Reading a Minibinder Interface on a DUF2750 Protein

A phenylalanine lies exposed on a strand of our target, a DUF2750 domain-containing protein from Chitinophagaceae, amid loops and helices rich in charged side chains. Facing it is a helical minibinder of 73 residues. Every structure and binding effect here is computed, not measured.

The target sequence: MRITEKEIENVLKLDPFERYKYLIKRVADTQVMYALKLGSEWAIADIDENKVFSIWSAREFALLNATGVWETYDAVEINLDFFEKAIMPLLESNGFLLNVFSINNRSGFVVELDEFIRDLNDELRNYE

The starting binder: MSRAAFEALLERFREERRGFIEAAARGENLDEVIDGATQVRKRFAAGLNYEEYEELHIIWLRALREMKEEAAR

Folding the sequences together gives this model.
Amino acid sequence: MRITEKEIENVLKLDPFERYKYLIKRVADTQVMYALKLGSEWAIADIDENKVFSIWSAREFALLNATGVWETYDAVEINLDFFEKAIMPLLESNGFLLNVFSINNRSGFVVELDEFIRDLNDELRNYE
Amino acid sequence: MSRAAFEALLERFREERRGFIEAAARGENLDEVIDGATQVRKRFAAGLNYEEYEELHIIWLRALREMKEEAAR
Repeated sequence: MRITEKEIENVLKLDPFERYKYLIKRVADTQVMYALKLGSEWAIADIDENKVFSIWSAREFALLNATGVWETYDAVEINLDFFEKAIMPLLESNGFLLNVFSINNRSGFVVELDEFIRDLNDELRNYE
Repeated sequence: MSRAAFEALLERFREERRGFIEAAARGENLDEVIDGATQVRKRFAAGLNYEEYEELHIIWLRALREMKEEAAR
């Protein structure tokens, strides 16, 4: 289902923790999230000496952030099975944090993988 | 919020942070220490605008790194 320009405008006005909670609800509902990728390379950023993997709730949001060094990156859909089997091991082996819903070259809500999984699992219970 | 109110909030957060780092240094279970710290961080982040969040989250990222460093000593 495609998100409206009104919803985009409203979500972009949220503070970082509110956008994090919005993303958790959307991912639990749709069972997909989005990241940026060029070829075999995922978009990784540095925030205060931490490597972070950026994710968004919709293709439109990911594409809004394909700027600067990520200008040529594509938005890639990540379903929950792929997240579990490919992304989680990538994050764990490299010590990457999740950068949830960054905008305008500003940090999103940065969390460890375990906290994200806990929050997502808590929300998924509402869809059983 | 006002700058004075926000600085008071940051000082309270730094006090909490000191406690988390001391718990890690004492050899408490690191996963449990970090879990408790993330819950506290969420309480402090609730209601912050973006500029306030940006100051708090840098303190948080450094605290997270320090907890891990203390546990590894």

That phenylalanine is the target's F109, and the binder meets this surface with helices 2 and 3. Each trial mutates the best design so far, the parent sequence, and is compared with it.

Tighter or looser binding after K42->R + E54->Q + R62->N? Much looser, by prediction. In the parent sequence, binder K42 forms salt bridges with target E115 and D119, binder E54 with target R106, and binder R62 with target D48. Two of those binder charges vanish, but the variant cannot be placed reliably, and no single mutation can be blamed.

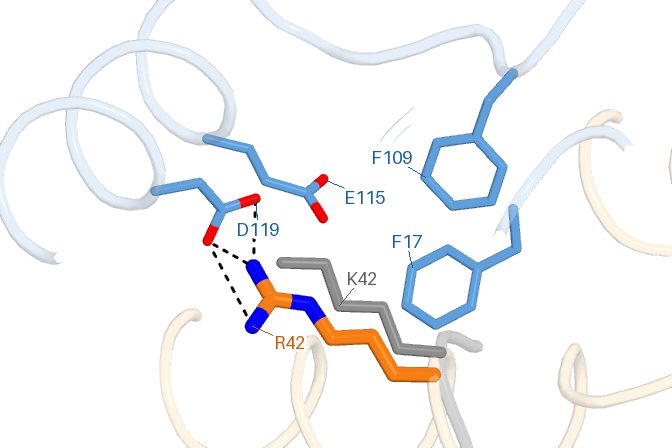
K42->R beside target F17, F109, E115 and D119, with the old side chain gray, the new one orange and target residues blue. Each close-up shows one of several predicted models, with close polar atoms joined by dashes; the text follows the consensus of the predictions, so the two can differ.

Does I34->M + A45->G + K68->V enhance binding? No, predicted binding falls sharply. Binder I34 and A45 only graze the target, while K68 pairs with target E112. Valine cannot keep that salt bridge, and glycine may loosen helix 2, though the modelled complex is too uncertain to support either explanation.

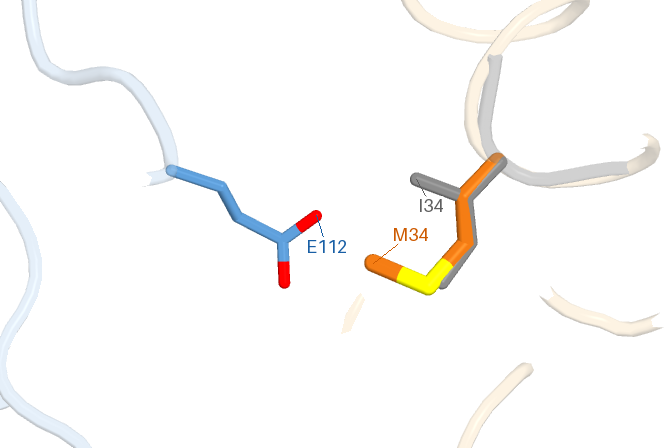
I34->M near target E112, with the variant laid onto the parent's pose.

What does T38->V + Q39->K + Y50->F do to binding strength? Computed strength decreases greatly. Binder position 38 still rests against target E115, and position 39 has no lasting contact either way. On helix 3, F50 keeps the ring contacts but loses the hydrogen bonds to target R19 and the S107 backbone, a plausible cost that this trial does not isolate.

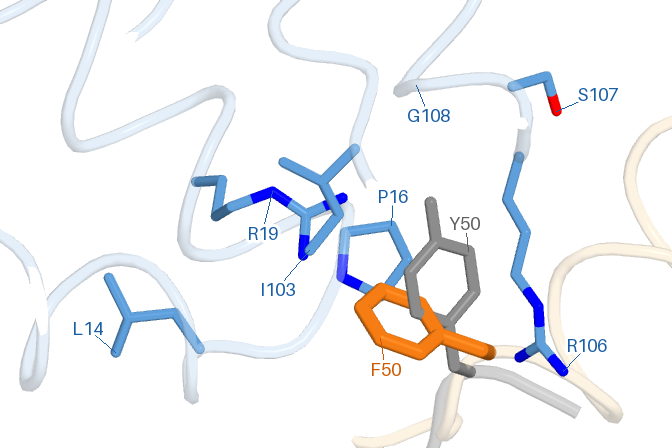
Y50->F among target P16, R19, I103, R106 and S107.

Does K42->M + R62->N + L64->R lose affinity for the target? Yes, much of the predicted affinity is lost. The binder gives up charges that paired with target E115, D119 and D48, along with a leucine that lay against target L97 and E112. Poorer charge matching is a reasonable guess, as the variant has no trustworthy bound structure.

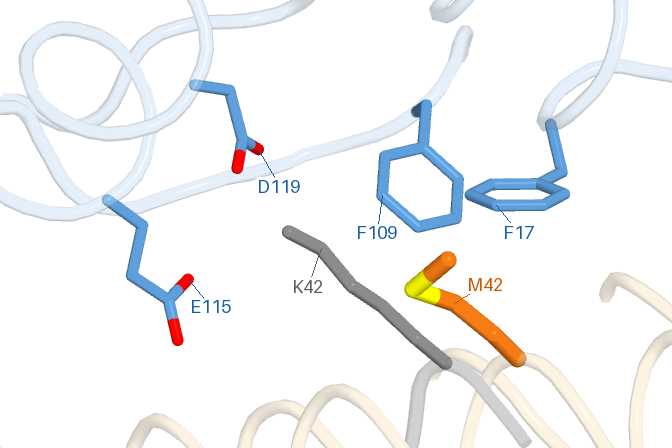
K42->M with target F17, F109, E115 and D119.

Suppose E54->Q is introduced alone: what happens to binding? It is expected to weaken greatly. This helix 3 residue trades its salt bridge with target R106 for a hydrogen bond to the target's S107 backbone. Glutamine is nearly the size of glutamate, so the negative charge is probably what matters.

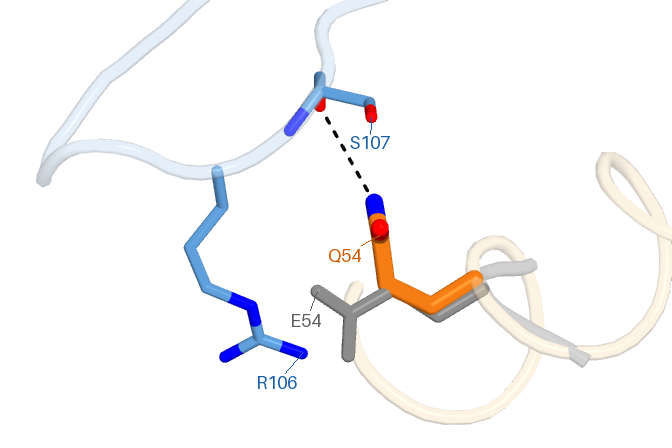
E54->Q next to target R106 and S107.

Is binding tighter or looser after L48->R? Looser, in the model. Either side chain in this binder loop only brushes target D15. Elsewhere, binder A45 settles against target F17 and F109, while binder Y50 loses its hydrogen bond to target S107. The local contacts do not explain the decline.

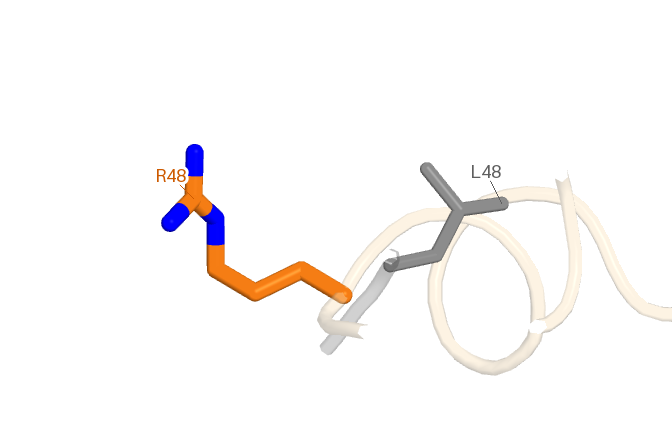
L48->R, with no target residue near enough to draw.

Does Y53->F enhance binding? No, it reduces predicted binding. The ring on helix 3 still lies against target P16, G108 and F109, but without its hydroxyl it cannot hydrogen bond to the backbone of target G108 and V110. A new contact between binder L61 and target I47 apparently does not compensate.

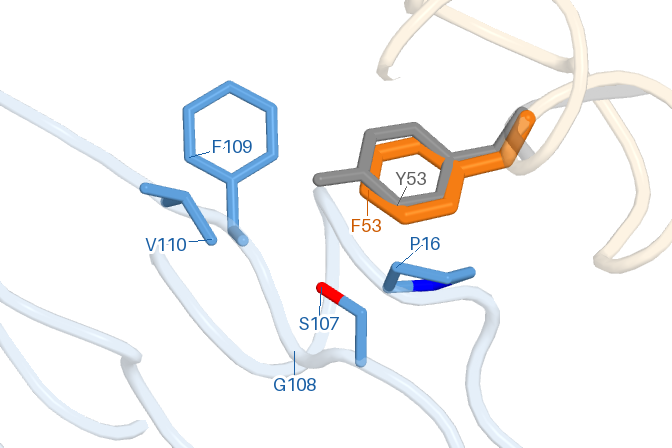
Y53->F against target P16, G108, F109 and V110.

What is the impact of D35->R on binding strength? Predicted strength increases, and this variant becomes the parent sequence. On helix 2, a salt bridge with target R118 gives way to an arginine lying against that same arginine. Arginines can stack despite their like charges, so the added contact may outweigh the repulsion.

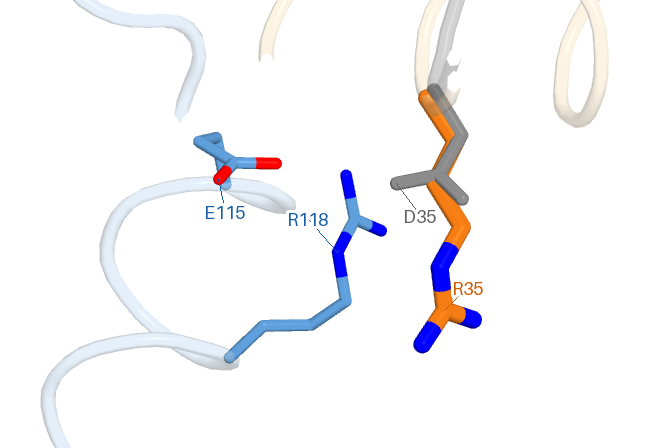
D35->R near target E115 and R118.

Does K68->R cost the binder affinity? No, computed affinity is about the same. Both side chains reach from helix 3 to form a salt bridge with target E112, suggesting that either positive group serves. The parent sequence keeps K68.

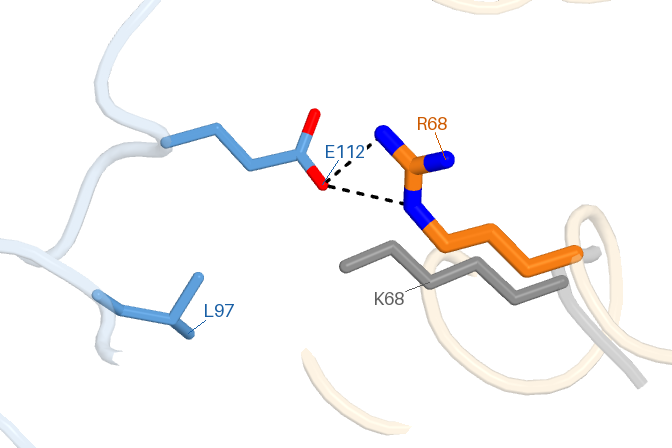
K68->R beside target L97 and E112.

Suppose we make R35->L + R41->E + R65->K: how does binding respond? It is predicted to weaken greatly. Binder L35 still touches target R118. Position 41, on helix 2, loses its contact with target F109 and its hydrogen bond to the V110 backbone, and now puts a negative charge near target E115. Binder K65 lets go of target D48, and binder Y53 of target G108. The charge reversal is a likely contributor, though it does not act alone.

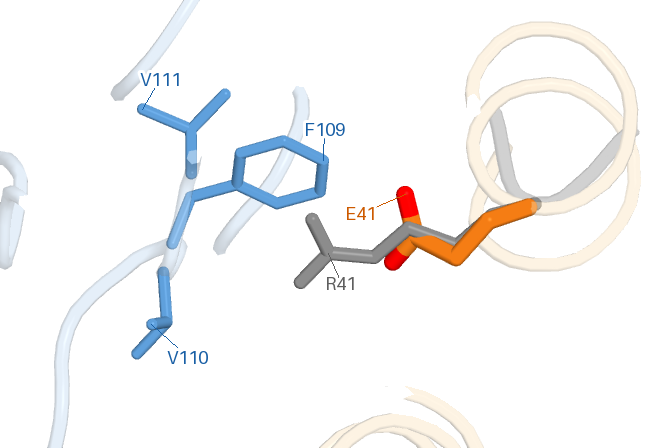
R41->E with target F109, V110 and V111.

Tighter or looser after R35->E + Y50->D + H57->M? Tighter, by prediction, and all three mutations enter the parent sequence. Binder E35 stays against target R118. Binder D50 gives up several tyrosine contacts but keeps target P16 and forms a salt bridge with R19. Binder M57 adds target I47 to its contacts with S107 and V110. Elsewhere, binder R41 gains a salt bridge with target E115, while binder Y53 and L61 part from target G108 and V110, respectively. Better charge pairing and the methionine's nonpolar reach may both help, but the credit cannot be divided.

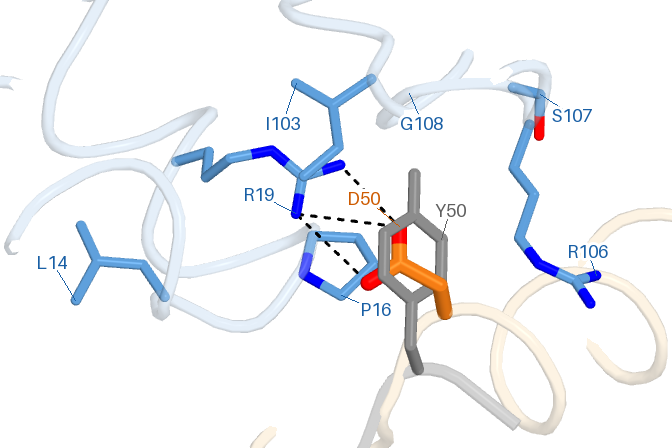
Y50->D among target P16, R19, I103, R106 and S107.

Does E35->R + R41->Q + I58->V enhance binding? No, modelled binding is essentially unaltered, and the parent sequence stands. Binder R35 and V58 still meet target R118 and D48, respectively. Binder Q41 keeps target F109 but loses the bonds to V110 and E115. New contacts, including a hydrogen bond from binder Q39 to target E115, may make up the difference.

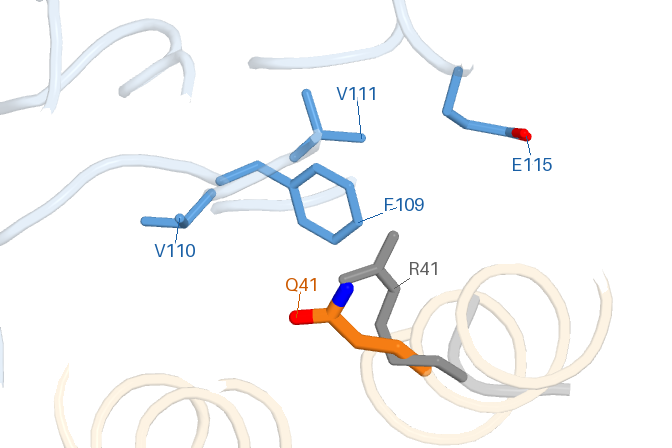
R41->Q near target F109, V110, V111 and E115.

How does K42->L + N49->Y + R65->Y affect binding strength? The computed strength drops steeply. Binder loop residue N49 was at the fringe of the interface, but K42 and R65 paired with target E115, D119 and D48. Leaving those acids short of partners may be the cause, although the variant's placement is too doubtful to tell.

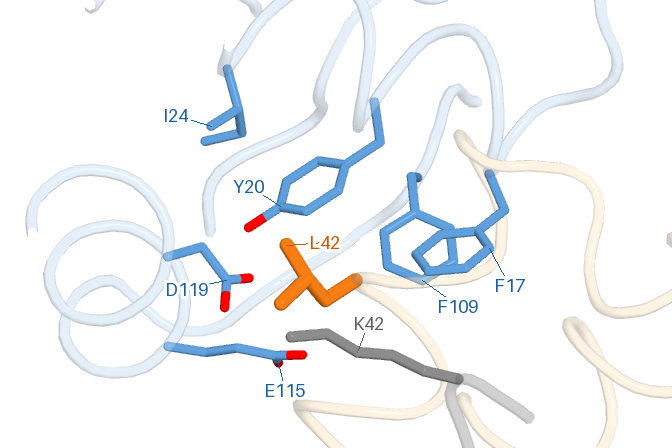
K42->L overlaid on the parent's pose, near target F17, F109, E115 and D119.

Does A45->Y + G47->N + Y53->M lose affinity? Yes, the predicted loss is large. Binder Y45 reaches target F17 as well as F109, and loop position 47 stays peripheral. Binder M53 keeps its nonpolar contacts but drops the hydrogen bond to target V110. Binder R41 also loses target F109 and V110, perhaps displaced by the bulky tyrosine one helical turn away.

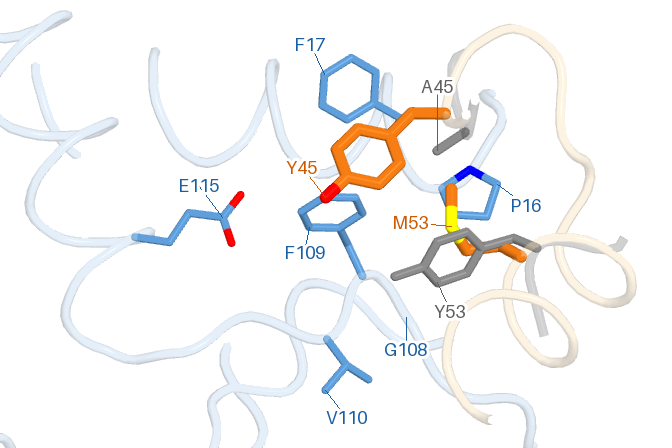
Y53->M and A45->Y with target P16, F17, F109, V110 and E115.

Suppose D50->L + Y53->F + M57->S is introduced: what happens? Binding is expected to weaken greatly. Binder L50 leans on target R106 instead of pairing with R19. Binder F53 cannot hydrogen bond to target V110, and the short S57 no longer holds target I47, S107 or V110. Y53->F was unfavorable alone in an earlier parent sequence, so it probably contributes here.

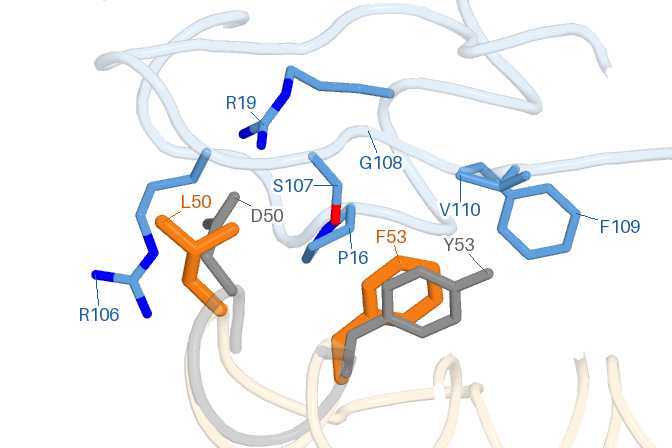
D50->L and Y53->F beside target P16, R19, R106, F109 and V110.

Tighter or looser with A46->M + D50->E + L61->S? Far looser, in the model. M46, in the binder's loop, gains contact with target F17, and binder E50 keeps the salt bridge with target R19. Binder position 61 makes only glancing contacts before and after. Binder R65 switches from target D48 to E49, and binder M57 leaves target S107, but these shifts do not clearly explain so large a drop.

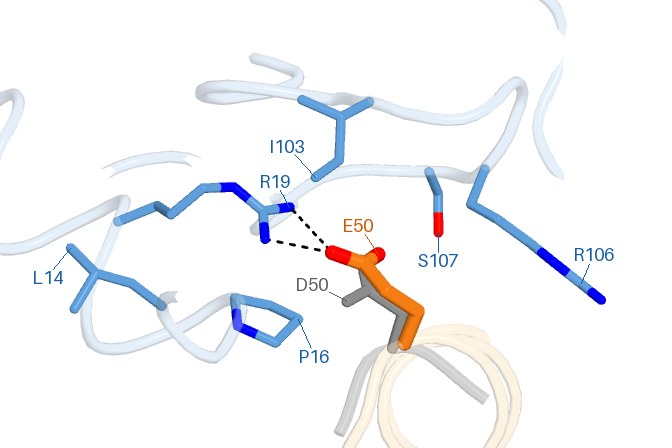
D50->E among target P16, R19, I103 and R106.

The best design overall differs from the start by D35->E + Y50->D + H57->M. It is predicted to bind better, and its interface is modelled with confidence.

Its sequence: MSRAAFEALLERFREERRGFIEAAARGENLDEVIEGATQVRKRFAAGLNDEEYEELMIIWLRALREMKEEAAR

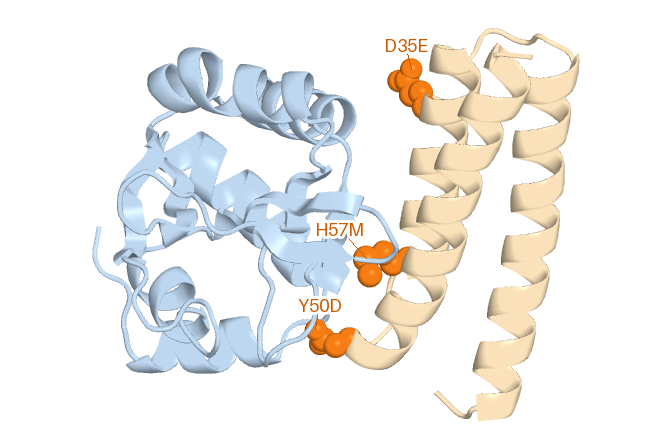
The whole final complex, with the target pale blue, the binder pale orange and side chains that differ from the start as orange spheres.

So what does this target want from a binder? The predictions favor nonpolar contact around its F109 and V110, surrounded by charge pairs. The clearest evidence, from single mutations, supports a binder glutamate at 54 facing target R106, and a tyrosine at 53 whose hydroxyl reaches the target backbone. Aspartate at binder position 50, facing target R19, and methionine at 57, reaching target I47, are favored as a set with E35. At 35, a side chain long enough to lie against target R118 seems to count for more than its charge.

The predictions also favor keeping the binder's positive charges at 42, facing target E115 and D119, and at 62 and 65, facing target D48, though this rests on combined mutations. Binder position 68 accepts lysine or arginine, and 41 tolerates glutamine in one combination. They argue against neutralizing E54 or removing the Y53 hydroxyl and, less directly, against an acid at 41, a bulky ring at 45, or serine at 57 or 61.